# A Nanobody Interface with Photoactive Yellow Protein

The target is photoactive yellow protein from Rhodovibrio: MTAIDFGDPNLATRLDAMPQEQLDALPFGILKLDSAGRIVGYNRIESEIVEIDFARRINHNFFTEIAPCMDNPFFRGRFEEGIQEGGLALDFEFETDMDPRADHIRVRMLTSNTPNQYWVAIKRL

The starting nanobody, numbered sequentially along its chain: QVQLQESGGGLVQAGGSLRLSCAASGTILSIEIMGWYRQAPGKEREFVAAIGSRGKEHYADSVKGRFTISRDNAKNTVYLQMNSLKPEDTAVYYCAVLLRPAGAPFESLYWGQGTQVTVSS

Computed backbone of the complex, before any changes:
Amino acid sequence: MTAIDFGDPNLATRLDAMPQEQLDALPFGILKLDSAGRIVGYNRIESEIVEIDFARRINHNFFTEIAPCMDNPFFRGRFEEGIQEGGLALDFEFETDMDPRADHIRVRMLTSNTPNQYWVAIKRL
Amino acid sequence: QVQLQESGGGLVQAGGSLRLSCAASGTILSIEIMGWYRQAPGKEREFVAAIGSRGKEHYADSVKGRFTISRDNAKNTVYLQMNSLKPEDTAVYYCAVLLRPAGAPFESLYWGQGTQVTVSS
């Protein structure tokens, strides 16, 4: 198995080619959202880290129903602006934890080759 | 390195106004978003307002129509004009800036040290 680096410039292409088993083997979190922010994909690592059964949350809005700490201009706003501008290719740090302990993550938001679907890759720092 | 300097807080009567400012300094390649969060005692930090590099403004529902955000790109400074202040607006206000330092491979989030706003009834 070839290791996938989070910073890989071809990350979106690689993710697009992975069946679920390979997504679940990644050492970082994966979500796939539609243009409205509804969950259309995920991997096991993300479900386990955040303790959310994403299989039961398909088509739920990620920002308003799952992660309100990301429902702001510094995360959701980046997602929406990129879609309005024709695509996502973002790589940024975010502080996700609105509870007593701050949690720093690196986020990549990438257009998928599936129309109106977008990868959100999350690496805990 | 990158530093944020907030100013403009203080004590004001209900119905009054304050203007906050936050200047980013250091070796900065680009600034994507500048904005403000606030935290009242015993509460979680909450979003207040933000402005993107192209000038798009975002406001929390609780401050819409009373607060105005603006940005001076030449000075790397964001301003928050707070009008019609209420006791509920009492909090420490934190500048938040998403920017890319020179030489960095990705954008980082920086926080100011906070400025106290107290609105008396």
């Amino acid at each position: 198995m070839t290791a996938i680096d989070f910073g890989d410039p071809n990350l979106a292409t690689r993710l697009d080619a992975m069946p679920q088993e390979q997504l679940d083997a990644l050492p970082f979190g994966i979500l796939k959202l539609d243009s409205a922010g509804r969950i259309v994909g995920y991997n096991r690592i993300e479900s386990e880290i955040v303790e959310i059964d994403f299989a039961r949350r398909i088509n739920h809005n990620f920002f308003t129903e799952i992660a309100p700490c990301m429902d702001n201009p510094f995360f959701r706003g980046r997602f929406e602006e990129g879609i309005q501008e024709g695509g996502l290719a973002l790589d940024f740090e975010f502080e996700t934890d609105m509870d007593p302990r701050a949690d720093h993550i690196r986020v990549r938001m990438l257009t998928s080759n599936t129309p109106n679907q977008y990868w959100v890759a999350i690496k805990r720092l | 390195q990158v530093q944020l300097q907030e100013s403009g807080g203080g004590l004001v009567q209900a119905g009054g106004s304050l203007r906050l400012s936050c200047a980013a300094s250091g070796t900065i390649l680009s600034i994507e978003i500048m904005g403000w969060y606030r935290q009242a005692p015993g509460k979680e930090r909450e979003f207040v307002a933000a402005i993107g590099s192209r000038g798009k403004e975002h406001y929390a529902d609780s401050v819409k129509g009373r607060f105005t955000i603006s940005r001076d790109n030449a000075k790397n400074t964001v301003y928050l004009q707070m009008n019609s202040l209420k006791p509920e607006d009492t909090a420490v206000y934190y500048c938040a800036v998403l920017l890319r330092p020179a030489g960095a491979p990705f954008e980082s989030l920086y926080w100011g040290q906070g400025t106290q706003v107290t609105v008396s009834s």

All structures and outcomes here come from computational prediction, not from measurement.

## The surface around target Phe74

The binder is altered by L98M in CDR3, and its predicted grip on the target stays much as it was. Leucine rests against target Phe74 and Arg78, whereas the more flexible methionine reaches Phe92. Binder Ile33 also moves from target Arg78 to Pro73. The exchanges appear to balance, and the starting sequence remains the template.

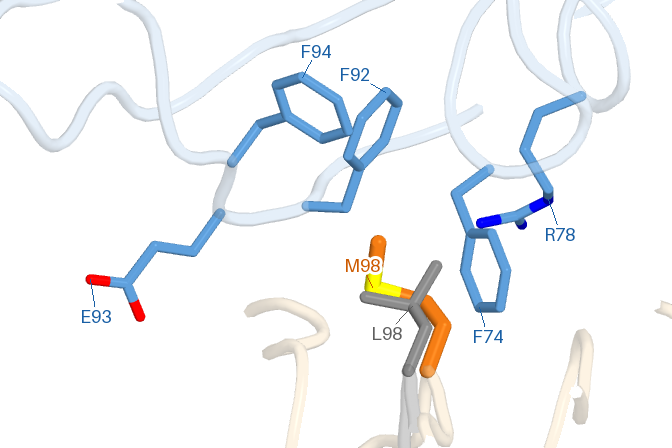
L98M near target Phe74, Arg78 and Phe92, with the old side chain gray, the new one orange and target residues blue. Only one of the repeated predictions is pictured each time, with dashes for its possible hydrogen bonds; only those that persist from model to model count as bonds in the text.

The complex bearing A96I is likely tighter than that of the template. Both side chains at this CDR3 position touch target Phe74, but isoleucine offers the ring more nonpolar surface. The framework also gains contacts: binder Tyr37 and Trp111 with target Met98, and binder Arg45 with target Pro100. Better seating of this whole face may explain the gain, and A96I enters the template.

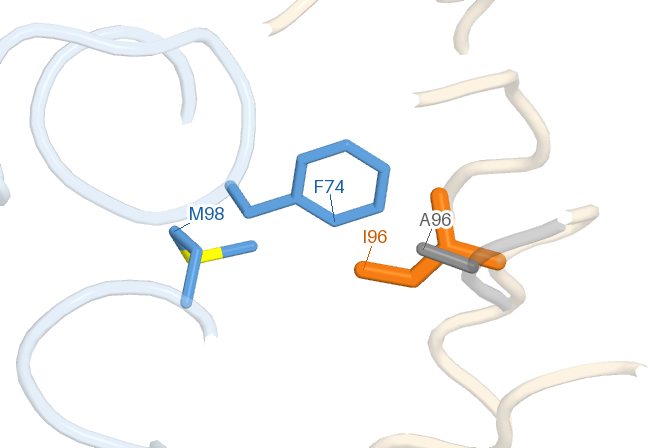
A96I with target Phe74 and Met98.

As a result of E32L, I33T and L109I, predicted affinity decreases sharply. In the template, CDR1 residues Glu32 and Ile33 both meet target Arg78, and Ile33 also touches Phe74. Leu109 in CDR3 lies against target Phe74, Phe94 and Glu95. The variant yields no reliable model of the complex, so the damage cannot be located, and the mutations are dropped.

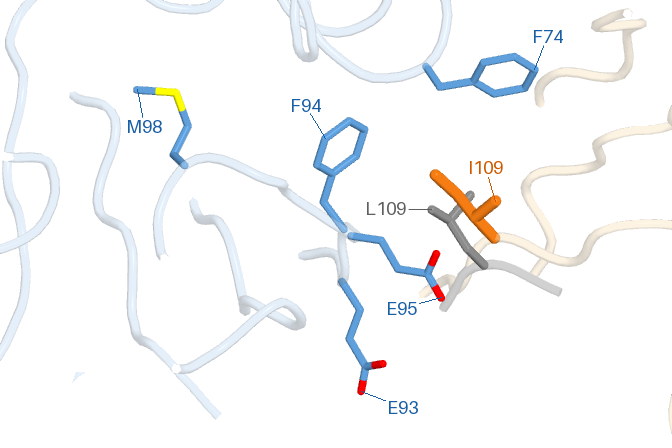
L109I with target Phe74, Phe94 and Glu95.

The short version for I33T alone: likely no change. The smaller, more polar threonine keeps target Phe74 and trades Arg78 for Pro73. This mutation is therefore unlikely to explain the preceding loss by itself. The template retains Ile33.

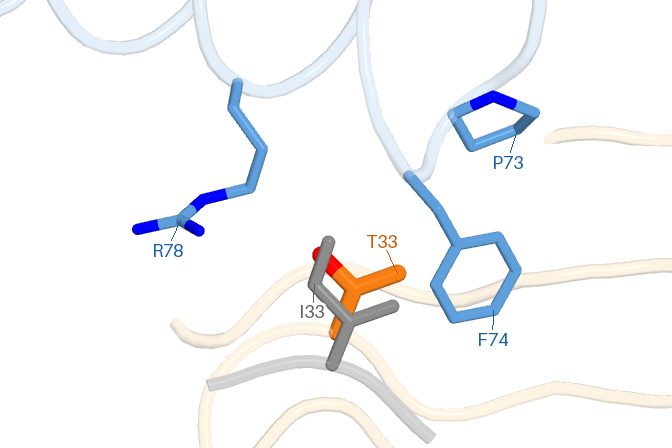
I33T with target Pro73, Phe74 and Arg78.

I96W probably impairs binding severely. Isoleucine sits against target Phe74, but with tryptophan no dependable binding arrangement emerges. The site plausibly has room for a branched aliphatic group and too little for a rigid double ring. Ile96 stays.

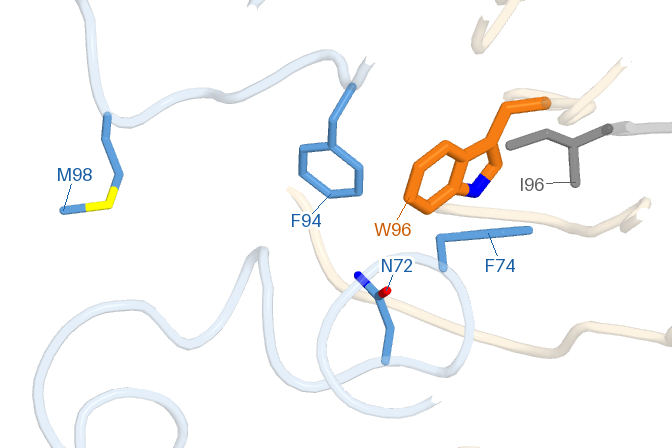
I96W with target Asn72, Phe74, Phe94 and Met98.

L98M, now in the presence of Ile96, is a predicted gain for binding and joins the template. The side chain again leaves target Phe74 and Arg78 for Phe92, and binder Ile33 again shifts from Arg78 to Pro73. Binder Leu109 also loses target Phe74. These contacts do not explain why the outcome differs this time, but the comparison suggests that a mutation's value can depend on its neighbors.

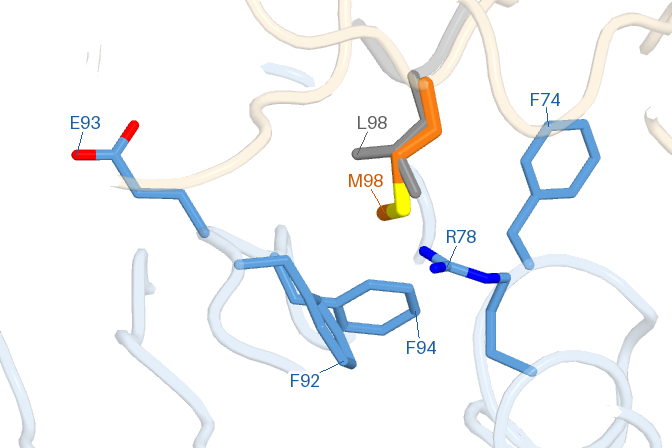
L98M with target Phe74, Arg78 and Phe92.

## The target's strand and helix

The binder is altered by I96F, P105K and E107H, all in CDR3, and its modelled grip is greatly loosened. In the template, Ile96 touches target Phe74 and Pro105 only grazes Asp91. Glu107 forms a salt bridge with target Arg78, rests on Phe92 and makes backbone hydrogen bonds to Asp91 and Glu93.

No credible complex is found for the variant, which is set aside. Crowding at 96 and loss of the negative charge at 107 are both plausible causes, though neither is isolated.

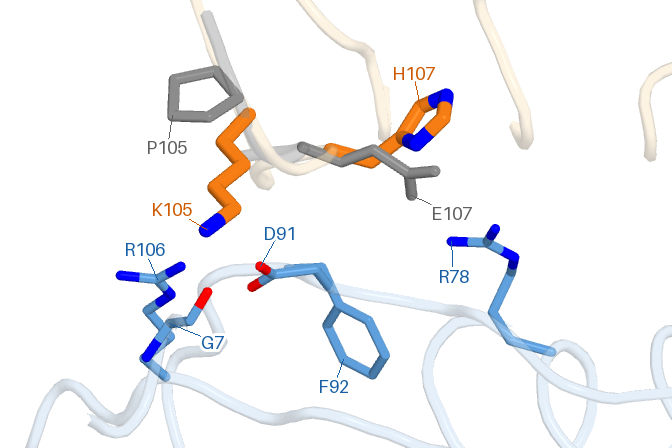
E107H and P105K laid onto the template's pose, near target Arg78, Asp91, Phe92 and Arg106.

The complex bearing R54S in CDR2 is likely no different in strength from that of the template. Arginine forms a salt bridge with Glu85 on the target's helix, while serine merely brushes Glu81. Binder Leu109 also loses target Glu95. The bridge seems to contribute little, as often happens when water competes for the charges. The template keeps Arg54.

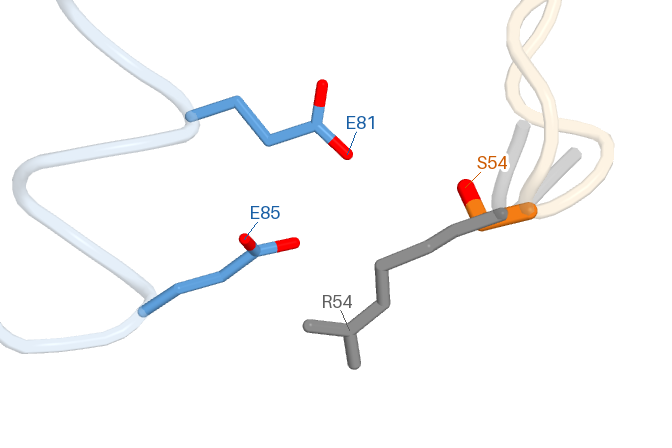
R54S with target Glu81 and Glu85.

As a result of I96V, M98V and F106A, computed affinity decreases. Val96 still touches target Phe74, but Val98 meets Arg78 instead of Phe92. Phe106 lies across target Asp91, Glu93 and Arg106, whereas alanine contacts only Ala89.

The binder shifts, gaining a salt bridge from Glu32 to target Arg78 and a hydrogen bond from Tyr37 to the backbone of target Cys69. It loses the bridge to target Glu85 and the contact of Tyr37 with target Met98. Shrinking three side chains together probably removes too much packing, and none of the changes is kept.

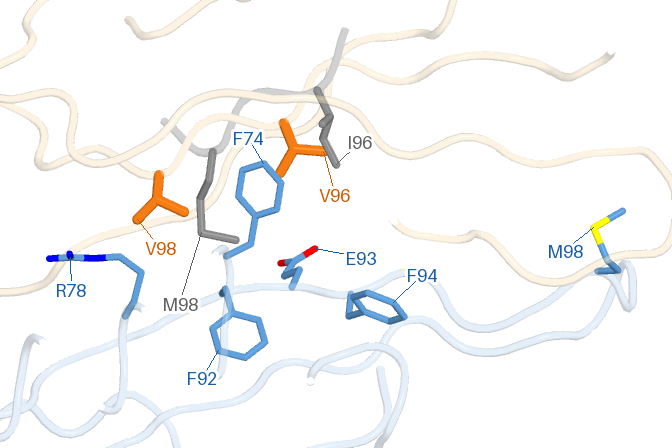
M98V and I96V with target Phe74, Arg78, Phe92 and Met98.

The short version for M34F in CDR1: likely no change. Methionine and phenylalanine alike make only glancing contact with target Phe74, so the ring seems to add little. Nearby, binder Ile33 trades target Pro73 for Arg78, and binder Leu109 regains Phe74. Met34 remains in the template.

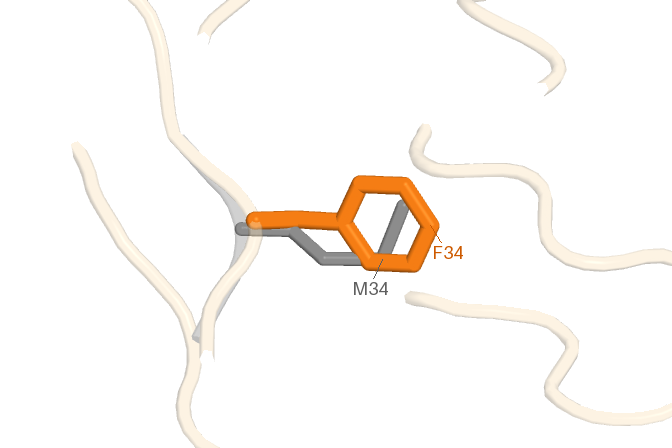
M34F, with no target residue close enough to be drawn.

E107D probably makes no difference to binding. Although one carbon shorter, aspartate preserves the salt bridge to target Arg78, the packing on Phe92 and both backbone hydrogen bonds. Binder Glu32 also gains a bridge to Arg78. Either acid appears to serve at 107, and the template is unchanged.

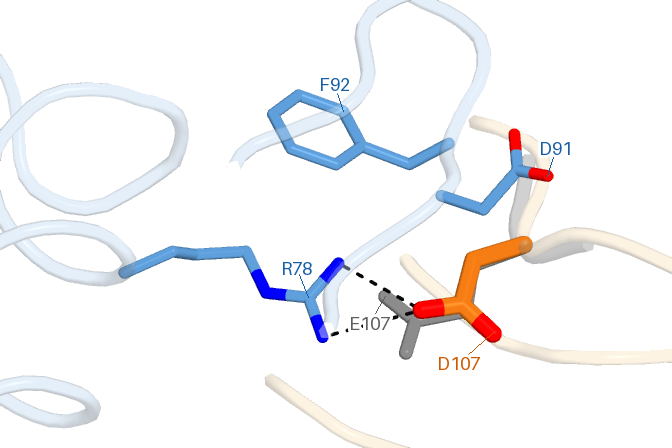
E107D with target Arg78, Asp91 and Phe92.

## The CDR2 face and the CDR3 flank

The combination of I33V, A50L and R54N is a large predicted loss for binding and is discarded. In the template, Ile33 and Ala50 both lie against target Pro73 and Phe74, while Arg54 pairs with Glu85. The variant cannot be placed on the target with confidence. Since positions 33 and 54 each accept a smaller residue singly, crowding by Leu50 in CDR2 is the leading suspect, although it is not tested alone.

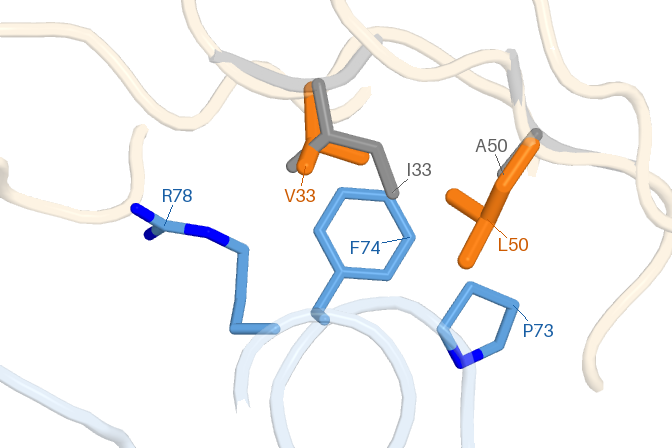
I33V and A50L laid onto the template's pose, near target Pro73, Phe74 and Arg78.

The binder is altered by R54S, P105I and L109V, and its grip is expected to loosen. Ser54 replaces the bridge to target Glu85 with a hydrogen bond to Glu81, and Ile105, like proline, hardly reaches the target. Val109 gives up leucine's packing on target Phe94 and Glu95 and only skims Glu93. Binder Trp111 also loses target Pro100.

Because R54S alone appears neutral, the shortened side chain at 109 is a reasonable explanation, though removing proline may also disturb the loop. The template stands.

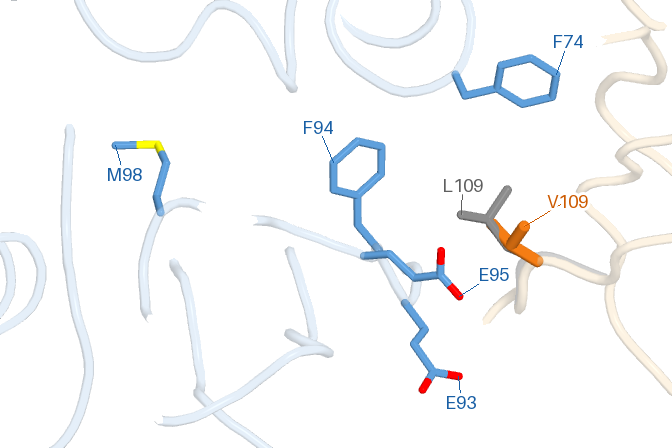
L109V with target Glu93, Phe94 and Glu95.

The complex bearing E32N, I96F and L109E is likely far looser than that of the template. The original residues touch target Arg78 (from position 32), Phe74 (from 96), and Phe94 and Glu95 (from 109). The variant has no trustworthy modelled position and is not kept. It again puts a ring at 96, and it also brings a negative charge toward target Glu95 while removing one near Arg78. Any of these could contribute.

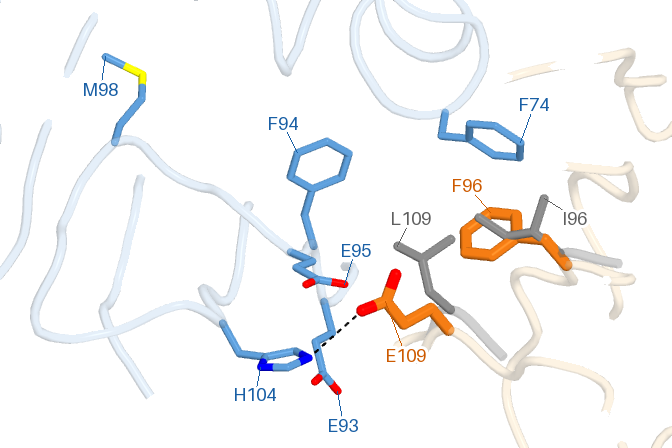
L109E and I96F with target Phe74, Phe94, Glu95 and Met98.

As a result of H58Y, F106Y and L109M, predicted affinity increases, and all three enter the template. In CDR2, Tyr58 keeps histidine's contact with target Pro73 and adds a hydrogen bond to Glu81, which binder Lys56 now also touches. Tyr106 covers target Phe92 as well as Asp91, Glu93 and Arg106. Met109 retains target Phe94 and Glu95 and extends to target Met98. Each mutation adds to what its predecessor does, so the credit cannot be assigned to any one.

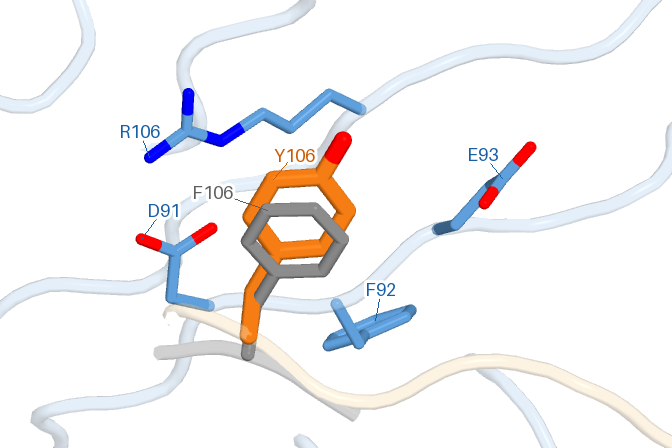
F106Y with target Asp91, Phe92, Glu93 and Arg106.

The short version for E32D, E107D and M109L: likely no change. Asp32 adds a salt bridge to its contact with target Arg78, and Asp107 reproduces glutamate's interactions. Leu109 keeps methionine's partners and adds target Phe74, while binder Arg100 gains a hydrogen bond to the backbone of target Asp91. The extra contacts bring no clear predicted benefit, so the template stays as it is.

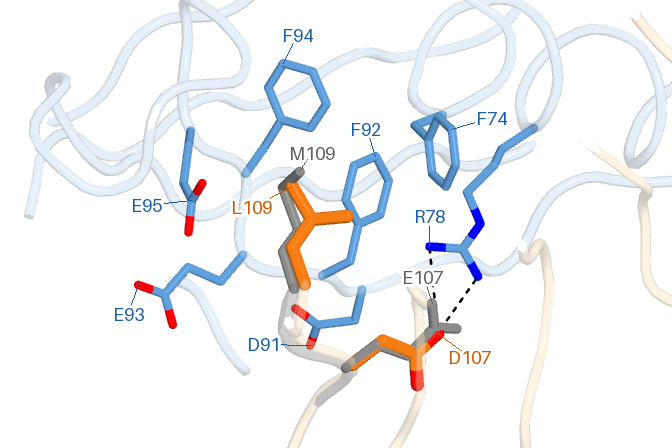
E107D and M109L with target Phe74, Arg78, Phe92, Phe94 and Glu95.

S108K in CDR3 probably leaves binding unchanged and is not adopted. Serine forms a hydrogen bond to target Glu93, whereas lysine, despite its complementary charge, scarcely contacts that residue. Binder Phe47 and Met98 gain target Phe74, and binder Met98 loses a contact with Arg78. The serine's bond appears dispensable, or else offset by these adjustments.

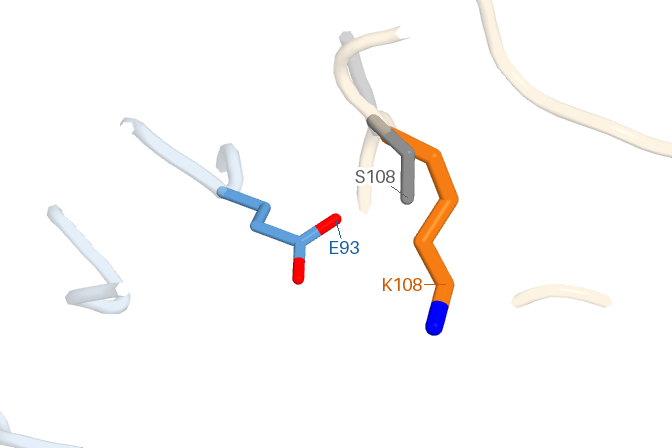
S108K with target Glu93.

## The interface as a whole

The best design carries H58Y, A96I, L98M, F106Y and L109M. Its interface is modelled with confidence, and it is predicted to bind far better than the starting nanobody.

Its sequence is: QVQLQESGGGLVQAGGSLRLSCAASGTILSIEIMGWYRQAPGKEREFVAAIGSRGKEYYADSVKGRFTISRDNAKNTVYLQMNSLKPEDTAVYYCIVMLRPAGAPYESMYWGQGTQVTVSS

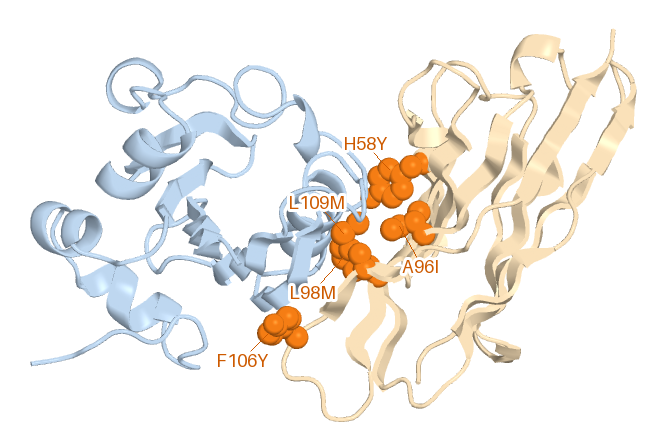
The whole complex, with the target pale blue, the binder pale orange and side chains that differ from the start as orange spheres.

The predictions favor closely fitted nonpolar packing around target Pro73 and Phe74, supplied by binder Ile33, Tyr37, Phe47, Ala50 and Ile96. The best-supported choices are isoleucine at 96 and, alongside it, methionine at 98 reaching target Phe92.

Along the target's strand, they favor an aromatic residue at binder position 106, either acid at 107 to pair with target Arg78, and methionine or leucine at 109 against target Phe94. Binder Tyr58 suitably bridges target Pro73 and Glu81, though its evidence comes only from a combined change. Binder positions 33, 34, 54 and 108 each tolerate the single substitution tried, and extra salt bridges do not reliably help.

The clearest thing to avoid is tryptophan at binder position 96. Combined mutations also caution, less directly, against phenylalanine there, added bulk at 50, shrinking 96, 98 and 106 together, removing the acid at 107, and a short or acidic side chain at 109.